Designing a minibinder against a DUF371 protein

The target is a DUF371 domain-containing protein from Natranaeroarchaeum.

Target sequence: MEERISAHGHKHVSADHASTFEVTTDDFLTPAGDCILAIEADRAPADFDPEFVDACQDAEATITATVEVGGMSQSVTGSGHPDLSFESDRSAVVRASDHVDDRTVTVNADHGAIGIDDEIVDALAAGTELTLTLEVE

Starting binder sequence: NREQRIQQLKQQYQQLLEQAARQLRKLRRLLRDENADPQEIQQIRQRVRQLFAQIRQVFAQLMALMNEEYENIKKLIQKQFQILKKKYLKIMAQ

This is the structural model for those sequences.
């Protein structure tokens, strides 16, 4: 089962945050938003199919987040959690920690924004389109 | 108490990692820029070395305070350091 979000980068994308990365529906990004990879997302967790959400609400589920940017691809693997609400209509957040809030789409991920490949970050800083695909198994 | 001190050190560790990541990305871009100022490059190399020394110190303090009940947090901290160290070694060798 999978869900997709389309967004694009911004000149202020830095990907400096150690524990998270984020894709947001906001139409702006300041330098302070160091976890945000892409803005103007077309969907948020609140838009996801209930069957996908139910599958993610399991600590034994594996959730793979794949970012595709400019012909480049990178995947990050995390886990589900019973408390994942998928209630945010604003942002999707991948977390390397086990913290859960309404934006969180996976926990215990292998890395946050600092683990995103530098060539992908450069493309995002140039405004390149991003597709985020979340796959649960 | 010990748990409060662990949380404070975790926050400091995260901030140092993020500062080091930012400086490494800037350094990588400058090393690829044929018009970059060599003095600016050397200043960032010095800053990165200083940040990694601080990261090692905070890492050692965290490992000394965290017992077996923190095993998952210890693994995350170790993984974060290895990701950044790999980038450090690659960029600083240039």

All structures and binding effects here are computed from modelled interfaces, not measured.

Problem 1. In the starting binder, the first parent sequence, Glu18 rests on the target's Asp16, His17 and Ala18, and Ala21 on its Ile114. What does E18G/A21K do?

Solution. It is predicted to weaken binding greatly, and no reliable binding position emerges. Glycine may destabilize the helix, or lysine may crowd the interface, but their effects cannot be separated.

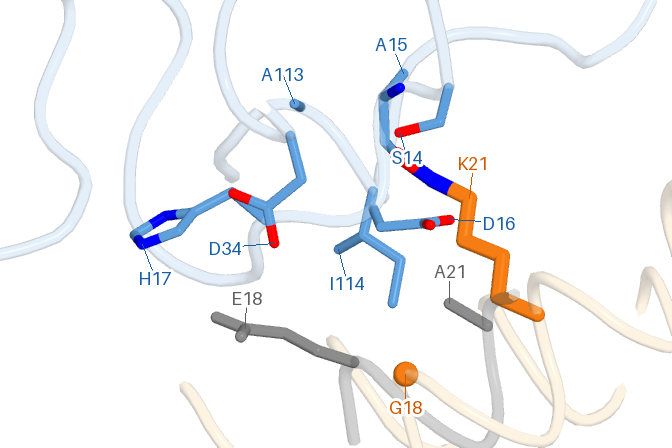
E18G/A21K near target Asp16, His17 and Ile114, with old side chains gray, new ones orange and target residues blue. Each close-up shows one of several predicted models, with close polar atoms joined by dashes; the text follows the consensus of the predictions, so the two can differ.

Problem 2. Binder Gln23 in helix 1 and Phe52 in helix 2 make no lasting target contact. How does Q23E/F52Y fare?

Solution. It is predicted to be tolerated, without gain. Neither new residue engages the target, which probably explains why. The parent sequence stays.

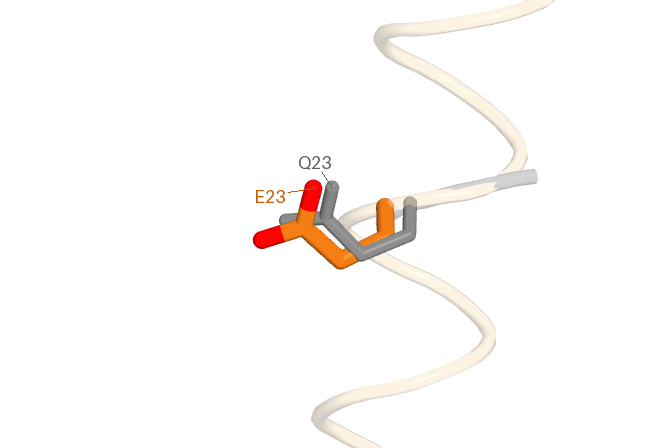
Q23E, with no target residue close enough to show.

Problem 3. Binder Arg28 lies against target Asp118 and forms salt bridges with it, Glu119 and Asp122. What follows from R28K?

Solution. The design comes out far behind in the prediction. Lysine keeps only the bridge to Asp118 and loses the packing. Arginine's longer reach and broad charged tip seem to suit this acidic helix.

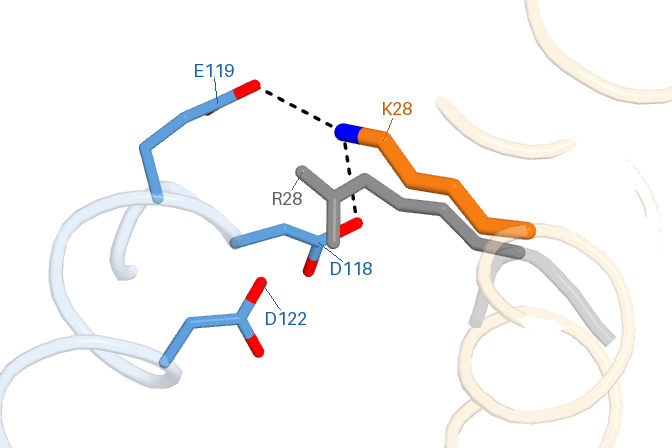
R28K beside target Asp118, Glu119 and Asp122.

Problem 4. Binder Ala21 touches target Ile114, and binder Ile83 in helix 3 touches target His111. What about A21E/I83K?

Solution. This design is much less likely to bind, by the model, and finds no dependable placement. Charges may be costly at these packing sites, though neither mutation is tested alone.

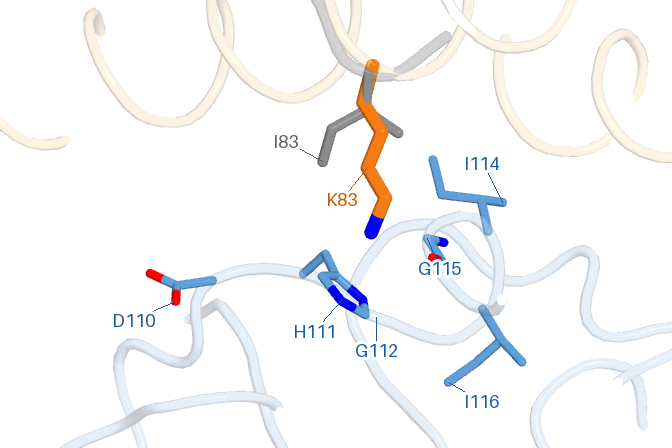
I83K overlaid on the parent pose, near target His111 and Ile114.

Problem 5. How does R28M, replacing the binder arginine that bridges target Asp118, Glu119 and Asp122, compare with the parent sequence?

Solution. It underperforms in silico. Methionine loses the salt bridges but still lies against Asp118. It costs less than lysine does, suggesting that packing matters here alongside charge.

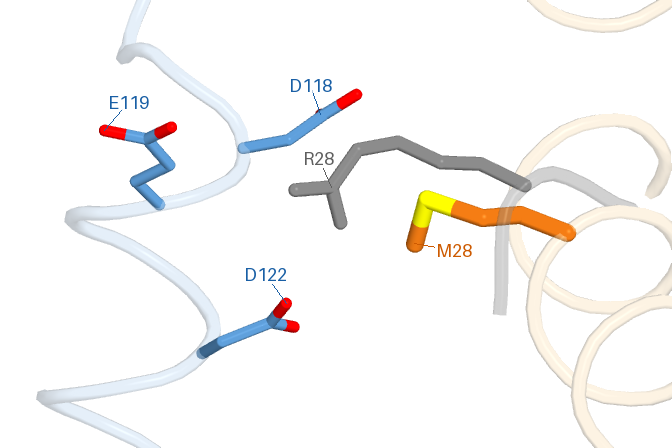
R28M beside target Asp118, Glu119 and Asp122.

Problem 6. Binder Glu18 hydrogen-bonds to the target's Ala18 backbone but sits near its negative Asp34, while binder Arg28 bridges the acidic helix. What does E18N/R28H do?

Solution. It comes out level in the prediction and is not kept. Asn18 retains the backbone bond, and His28 rests on target Asp118 and hydrogen-bonds to Asp122. Relief of repulsion at position 18 may offset the lost salt bridges.

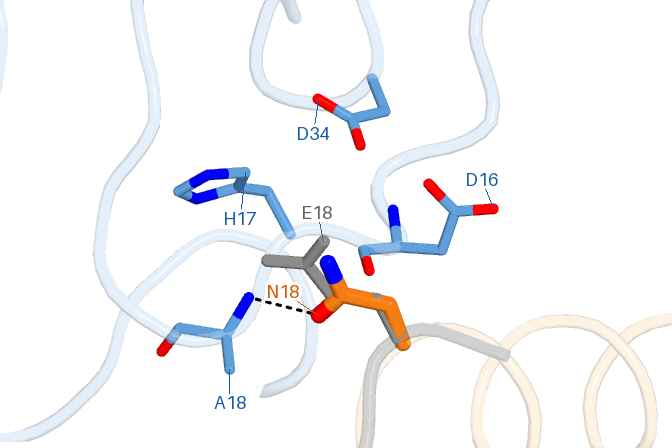
E18N near target Asp16, His17, Ala18 and Asp34.

Problem 7. Binder Ile83 leans on target His111. What is the effect of I83V?

Solution. Predicted binding is about unchanged, so isoleucine stays. Valine still reaches His111, and a smaller branched hydrophobic residue apparently suffices.

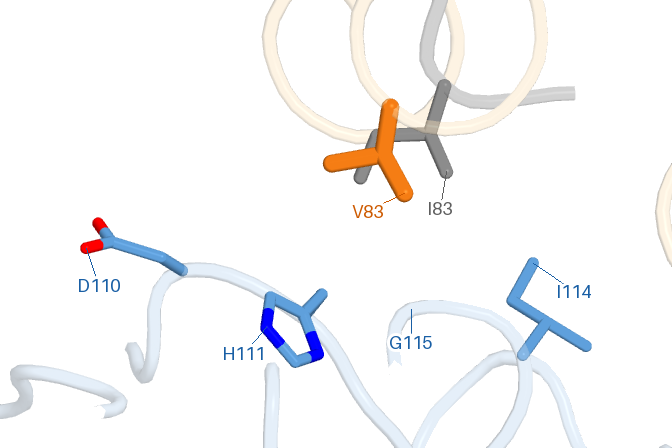
I83V near target His111 and Ile114.

Problem 8. Binder Lys87 hydrogen-bonds to the target backbone at Ile114 and Ile116 and pairs with its Asp118. How does K87V fare?

Solution. It is predicted to be damaging. Valine only grazes Ile114, and the likely cost is the missing amino group, which serves both backbone oxygens and the acid.

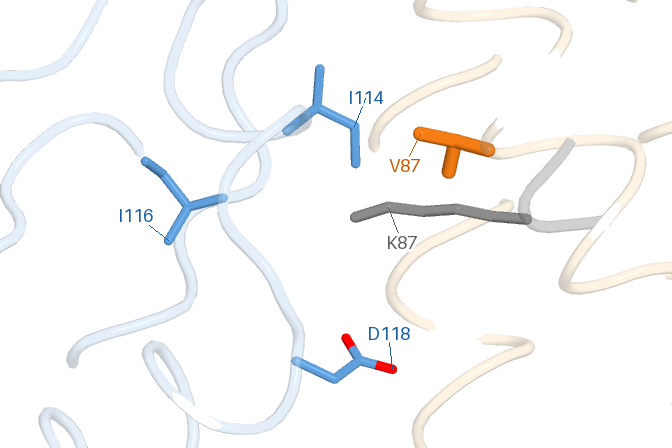
K87V near target Ile114, Ile116 and Asp118.

Problem 9. Binder Arg22 lies against target Asp16. What happens with R22M?

Solution. The design ties with the parent sequence in silico and is not adopted. Methionine hardly reaches Asp16, so that contact seems to contribute little in this background.

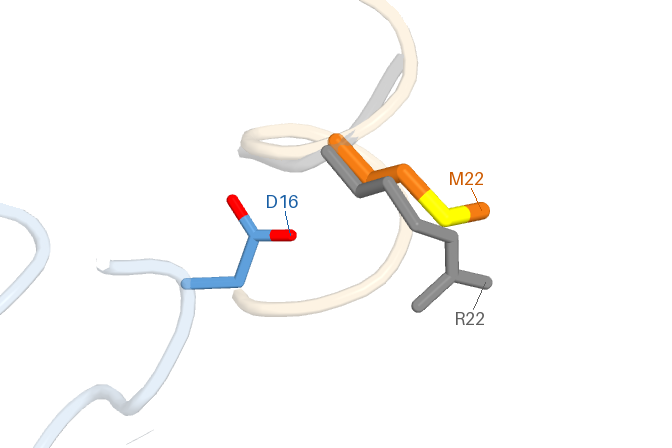
R22M beside target Asp16.

Problem 10. Binder Arg25 hydrogen-bonds to the target backbone at Ser14 and Ala15 and forms salt bridges with its Asp16 and Asp118. What does R25E do?

Solution. It is predicted to weaken binding severely, leaving no convincing bound arrangement. A negative side chain between these aspartates probably turns attraction into repulsion.

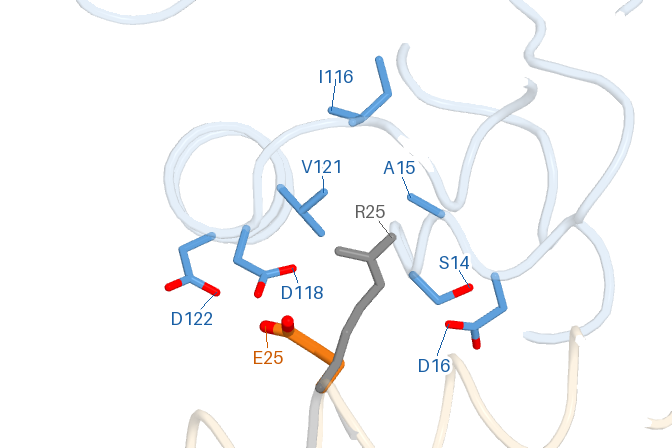
R25E overlaid on the parent pose, near target Ser14, Ala15, Asp16 and Asp118.

Problem 11. Binder Leu17 touches target Ala18, and binder Glu18 lies along the target loop from Asp16 to Ala18. What about L17H/E18D?

Solution. It comes out behind in the prediction. His17 touches target Ala18 and Ile114, but Asp18 loses the loop contacts while remaining near target Asp34. Keeping the repulsion without those contacts may explain the decline.

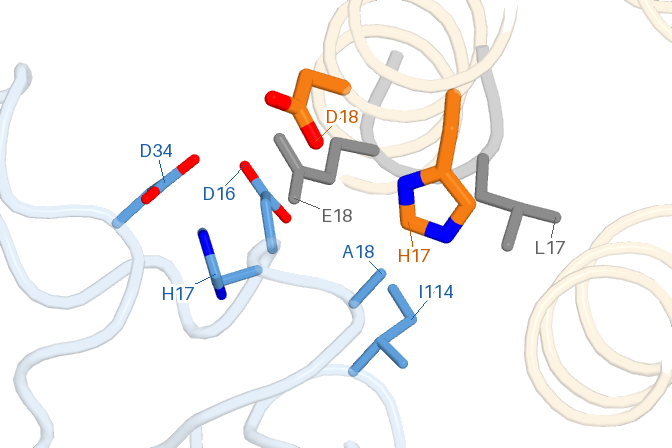
L17H/E18D near target Ala18, Asp34 and Ile114.

Problem 12. Binder Ile44 in helix 2 has no consistent contact with the target. How does I44T fare?

Solution. It is predicted to be neutral and is not carried forward. Threonine also stays clear of the target, presumably why little changes.

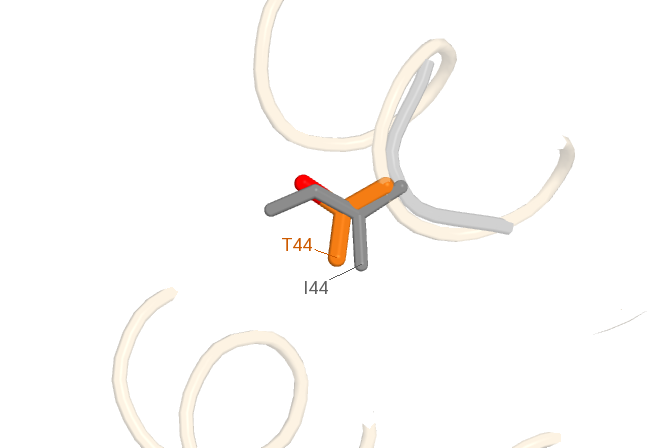
I44T, with no target residue near enough to draw.

Problem 13. Binder Glu18 contacts target Asp16, His17 and Ala18. What does E18D do alone?

Solution. The design is less likely to bind, by the model. Asp18 keeps the His17 contact and backbone bond but loses packing against Asp16 and Ala18. The shorter acid probably fits less well while still repelling target Asp34, and new salt bridges from binder Arg22 do not compensate.

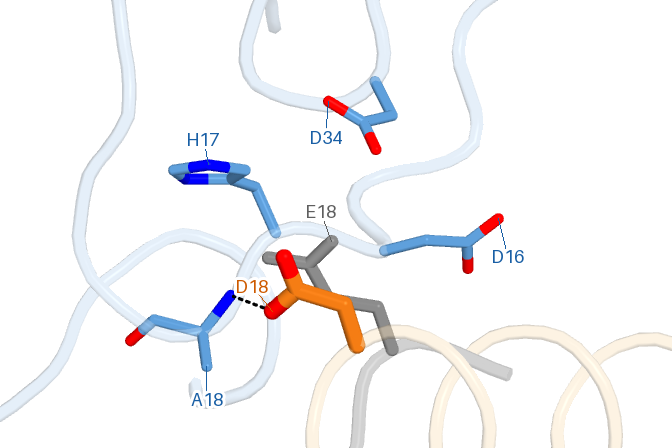
E18D near target Asp16, His17, Ala18 and Asp34.

Problem 14. In binder helix 3, Leu76 rests on target Ala96, while Gln80 just brushes target Ala18 and Ser19. What follows from L76M/Q80L?

Solution. It is predicted to strengthen binding and becomes the parent sequence. Met76 reaches target Ala96 and Ser97, and Leu80 settles against target Ala18 and His111. Broader nonpolar packing is the likely benefit, though neither mutation can be credited alone.

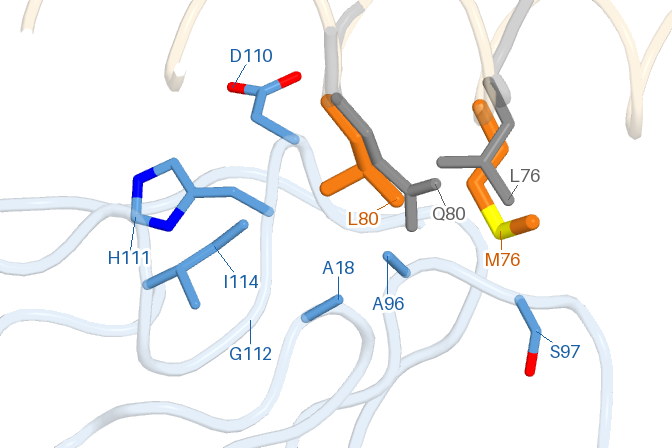
L76M/Q80L near target Ala18, Ala96, Ser97 and His111.

Problem 15. Binder Gln14 now only skims target Ala18 and Ser19. How does Q14L fare?

Solution. It outperforms the parent sequence in silico and is carried forward. Leucine makes only glancing contact with Ala18, so the contacts do not explain the gain.

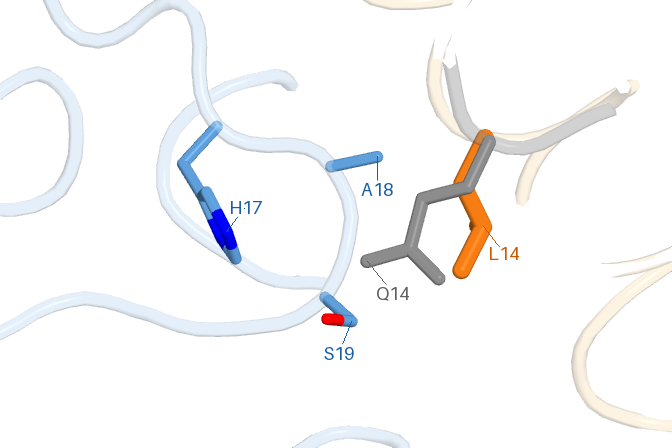
Q14L near target His17, Ala18 and Ser19.

Problem 16. Binder Lys87 still bonds to the target's Ile114 and Ile116 backbone and pairs with its Asp118. What about K87F?

Solution. It is predicted to weaken binding. The ring lies against Asp118 but makes none of lysine's polar bonds. As with valine, nonpolar contact appears a poor substitute.

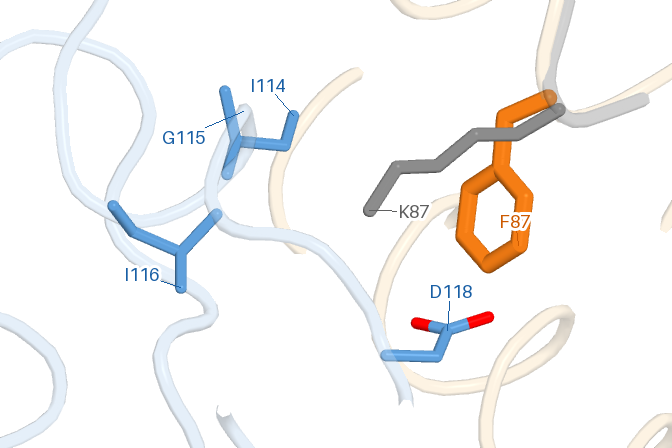
K87F near target Ile114, Ile116 and Asp118.

Problem 17. Binder Glu18 still lies along target Asp16, His17 and Ala18, close to Asp34. What does E18T do?

Solution. It is predicted to be advantageous and joins the parent sequence. Threonine keeps the packing against Asp16 and His17 and the bond to the Ala18 backbone. Unlike aspartate, it removes the negative charge near Asp34, the probable source of the gain.

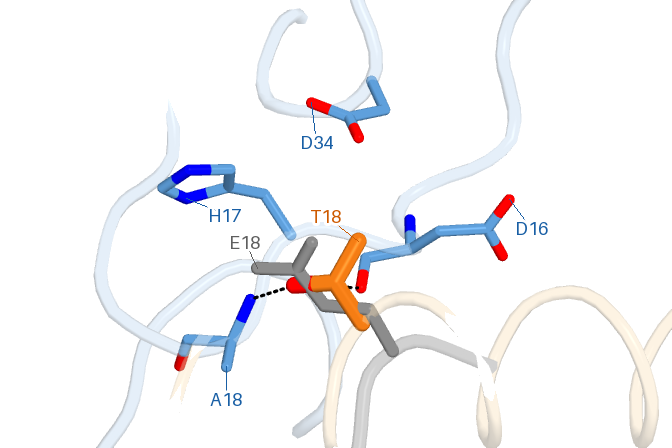
E18T near target Asp16, His17, Ala18 and Asp34.

Problem 18. Binder Leu17 touches target Ala18, while binder Arg28 rests on target Asp118 and bridges to it and Asp122. How does L17Y/R28A fare?

Solution. It underperforms badly in silico. Tyr17 adds contact with target Ile114, but Ala28 scarcely reaches Asp118 and has no salt bridges. The single mutations at position 28 make arginine's loss a plausible cause, although tyrosine may contribute.

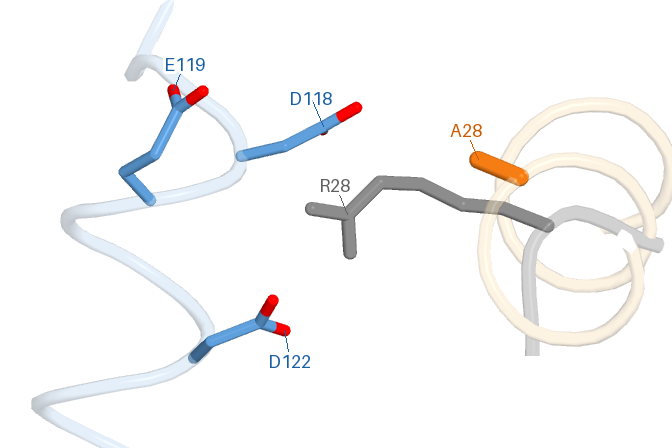
R28A beside target Asp118, Glu119 and Asp122.

Problem 19. Binder Arg28 pairs with target Asp118 and Asp122, and binder Ile83 sits against target His111 and Ile114. What happens with R28K/I83H?

Solution. The design falls far behind in the prediction. The binder shifts, and Lys28 loses lasting contact with the target. His83 gives up His111 but touches Ile114 and bonds to its backbone. R28K alone is heavily penalized in an earlier parent sequence, so it may explain much of this.

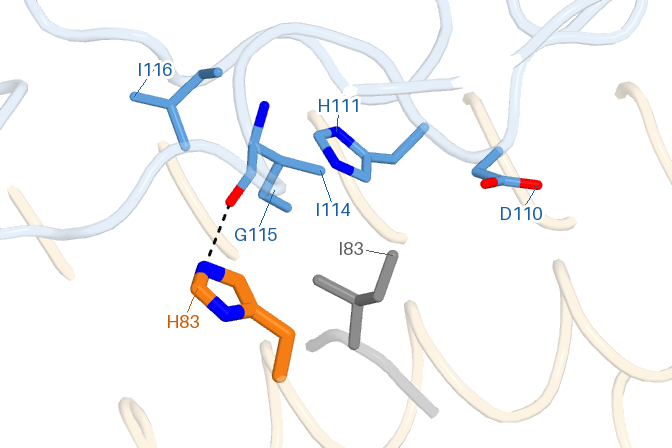
I83H near target His111 and Ile114.

The best design carries Q14L/E18T/L76M/Q80L. It comes out far ahead of the starting binder in the prediction, with a confidently modelled interface.

Final binder sequence: NREQRIQQLKQQYLQLLTQAARQLRKLRRLLRDENADPQEIQQIRQRVRQLFAQIRQVFAQLMALMNEEYENIKKMIQKLFQILKKKYLKIMAQ

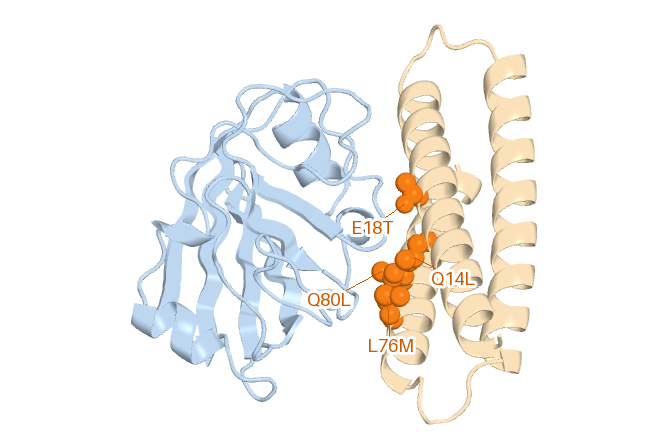
The final complex, with the target pale blue, the binder pale orange and the mutated side chains as orange spheres.

The predictions favor a binder whose helices 1 and 3 meet this acidic surface with positive charge. Binder Arg25 pairs with target Asp16, binder Arg28 both lies against and bridges to the acidic helix, and binder Lys87 links target Asp118 with nearby backbone. Binder Arg22, Arg32 and Lys79 add salt bridges, though the first seems replaceable in the starting design and the others are untested.

At binder position 18, the predictions favor a neutral polar residue such as threonine that holds the target loop. They favor hydrophobic side chains at 76 and 80, tested together, and leucine at 14, while accepting isoleucine or valine at 83. They argue against acids at 18 or 25, nonpolar residues at 87, lysine or methionine at 28 and, less certainly, charges at 21 and 83.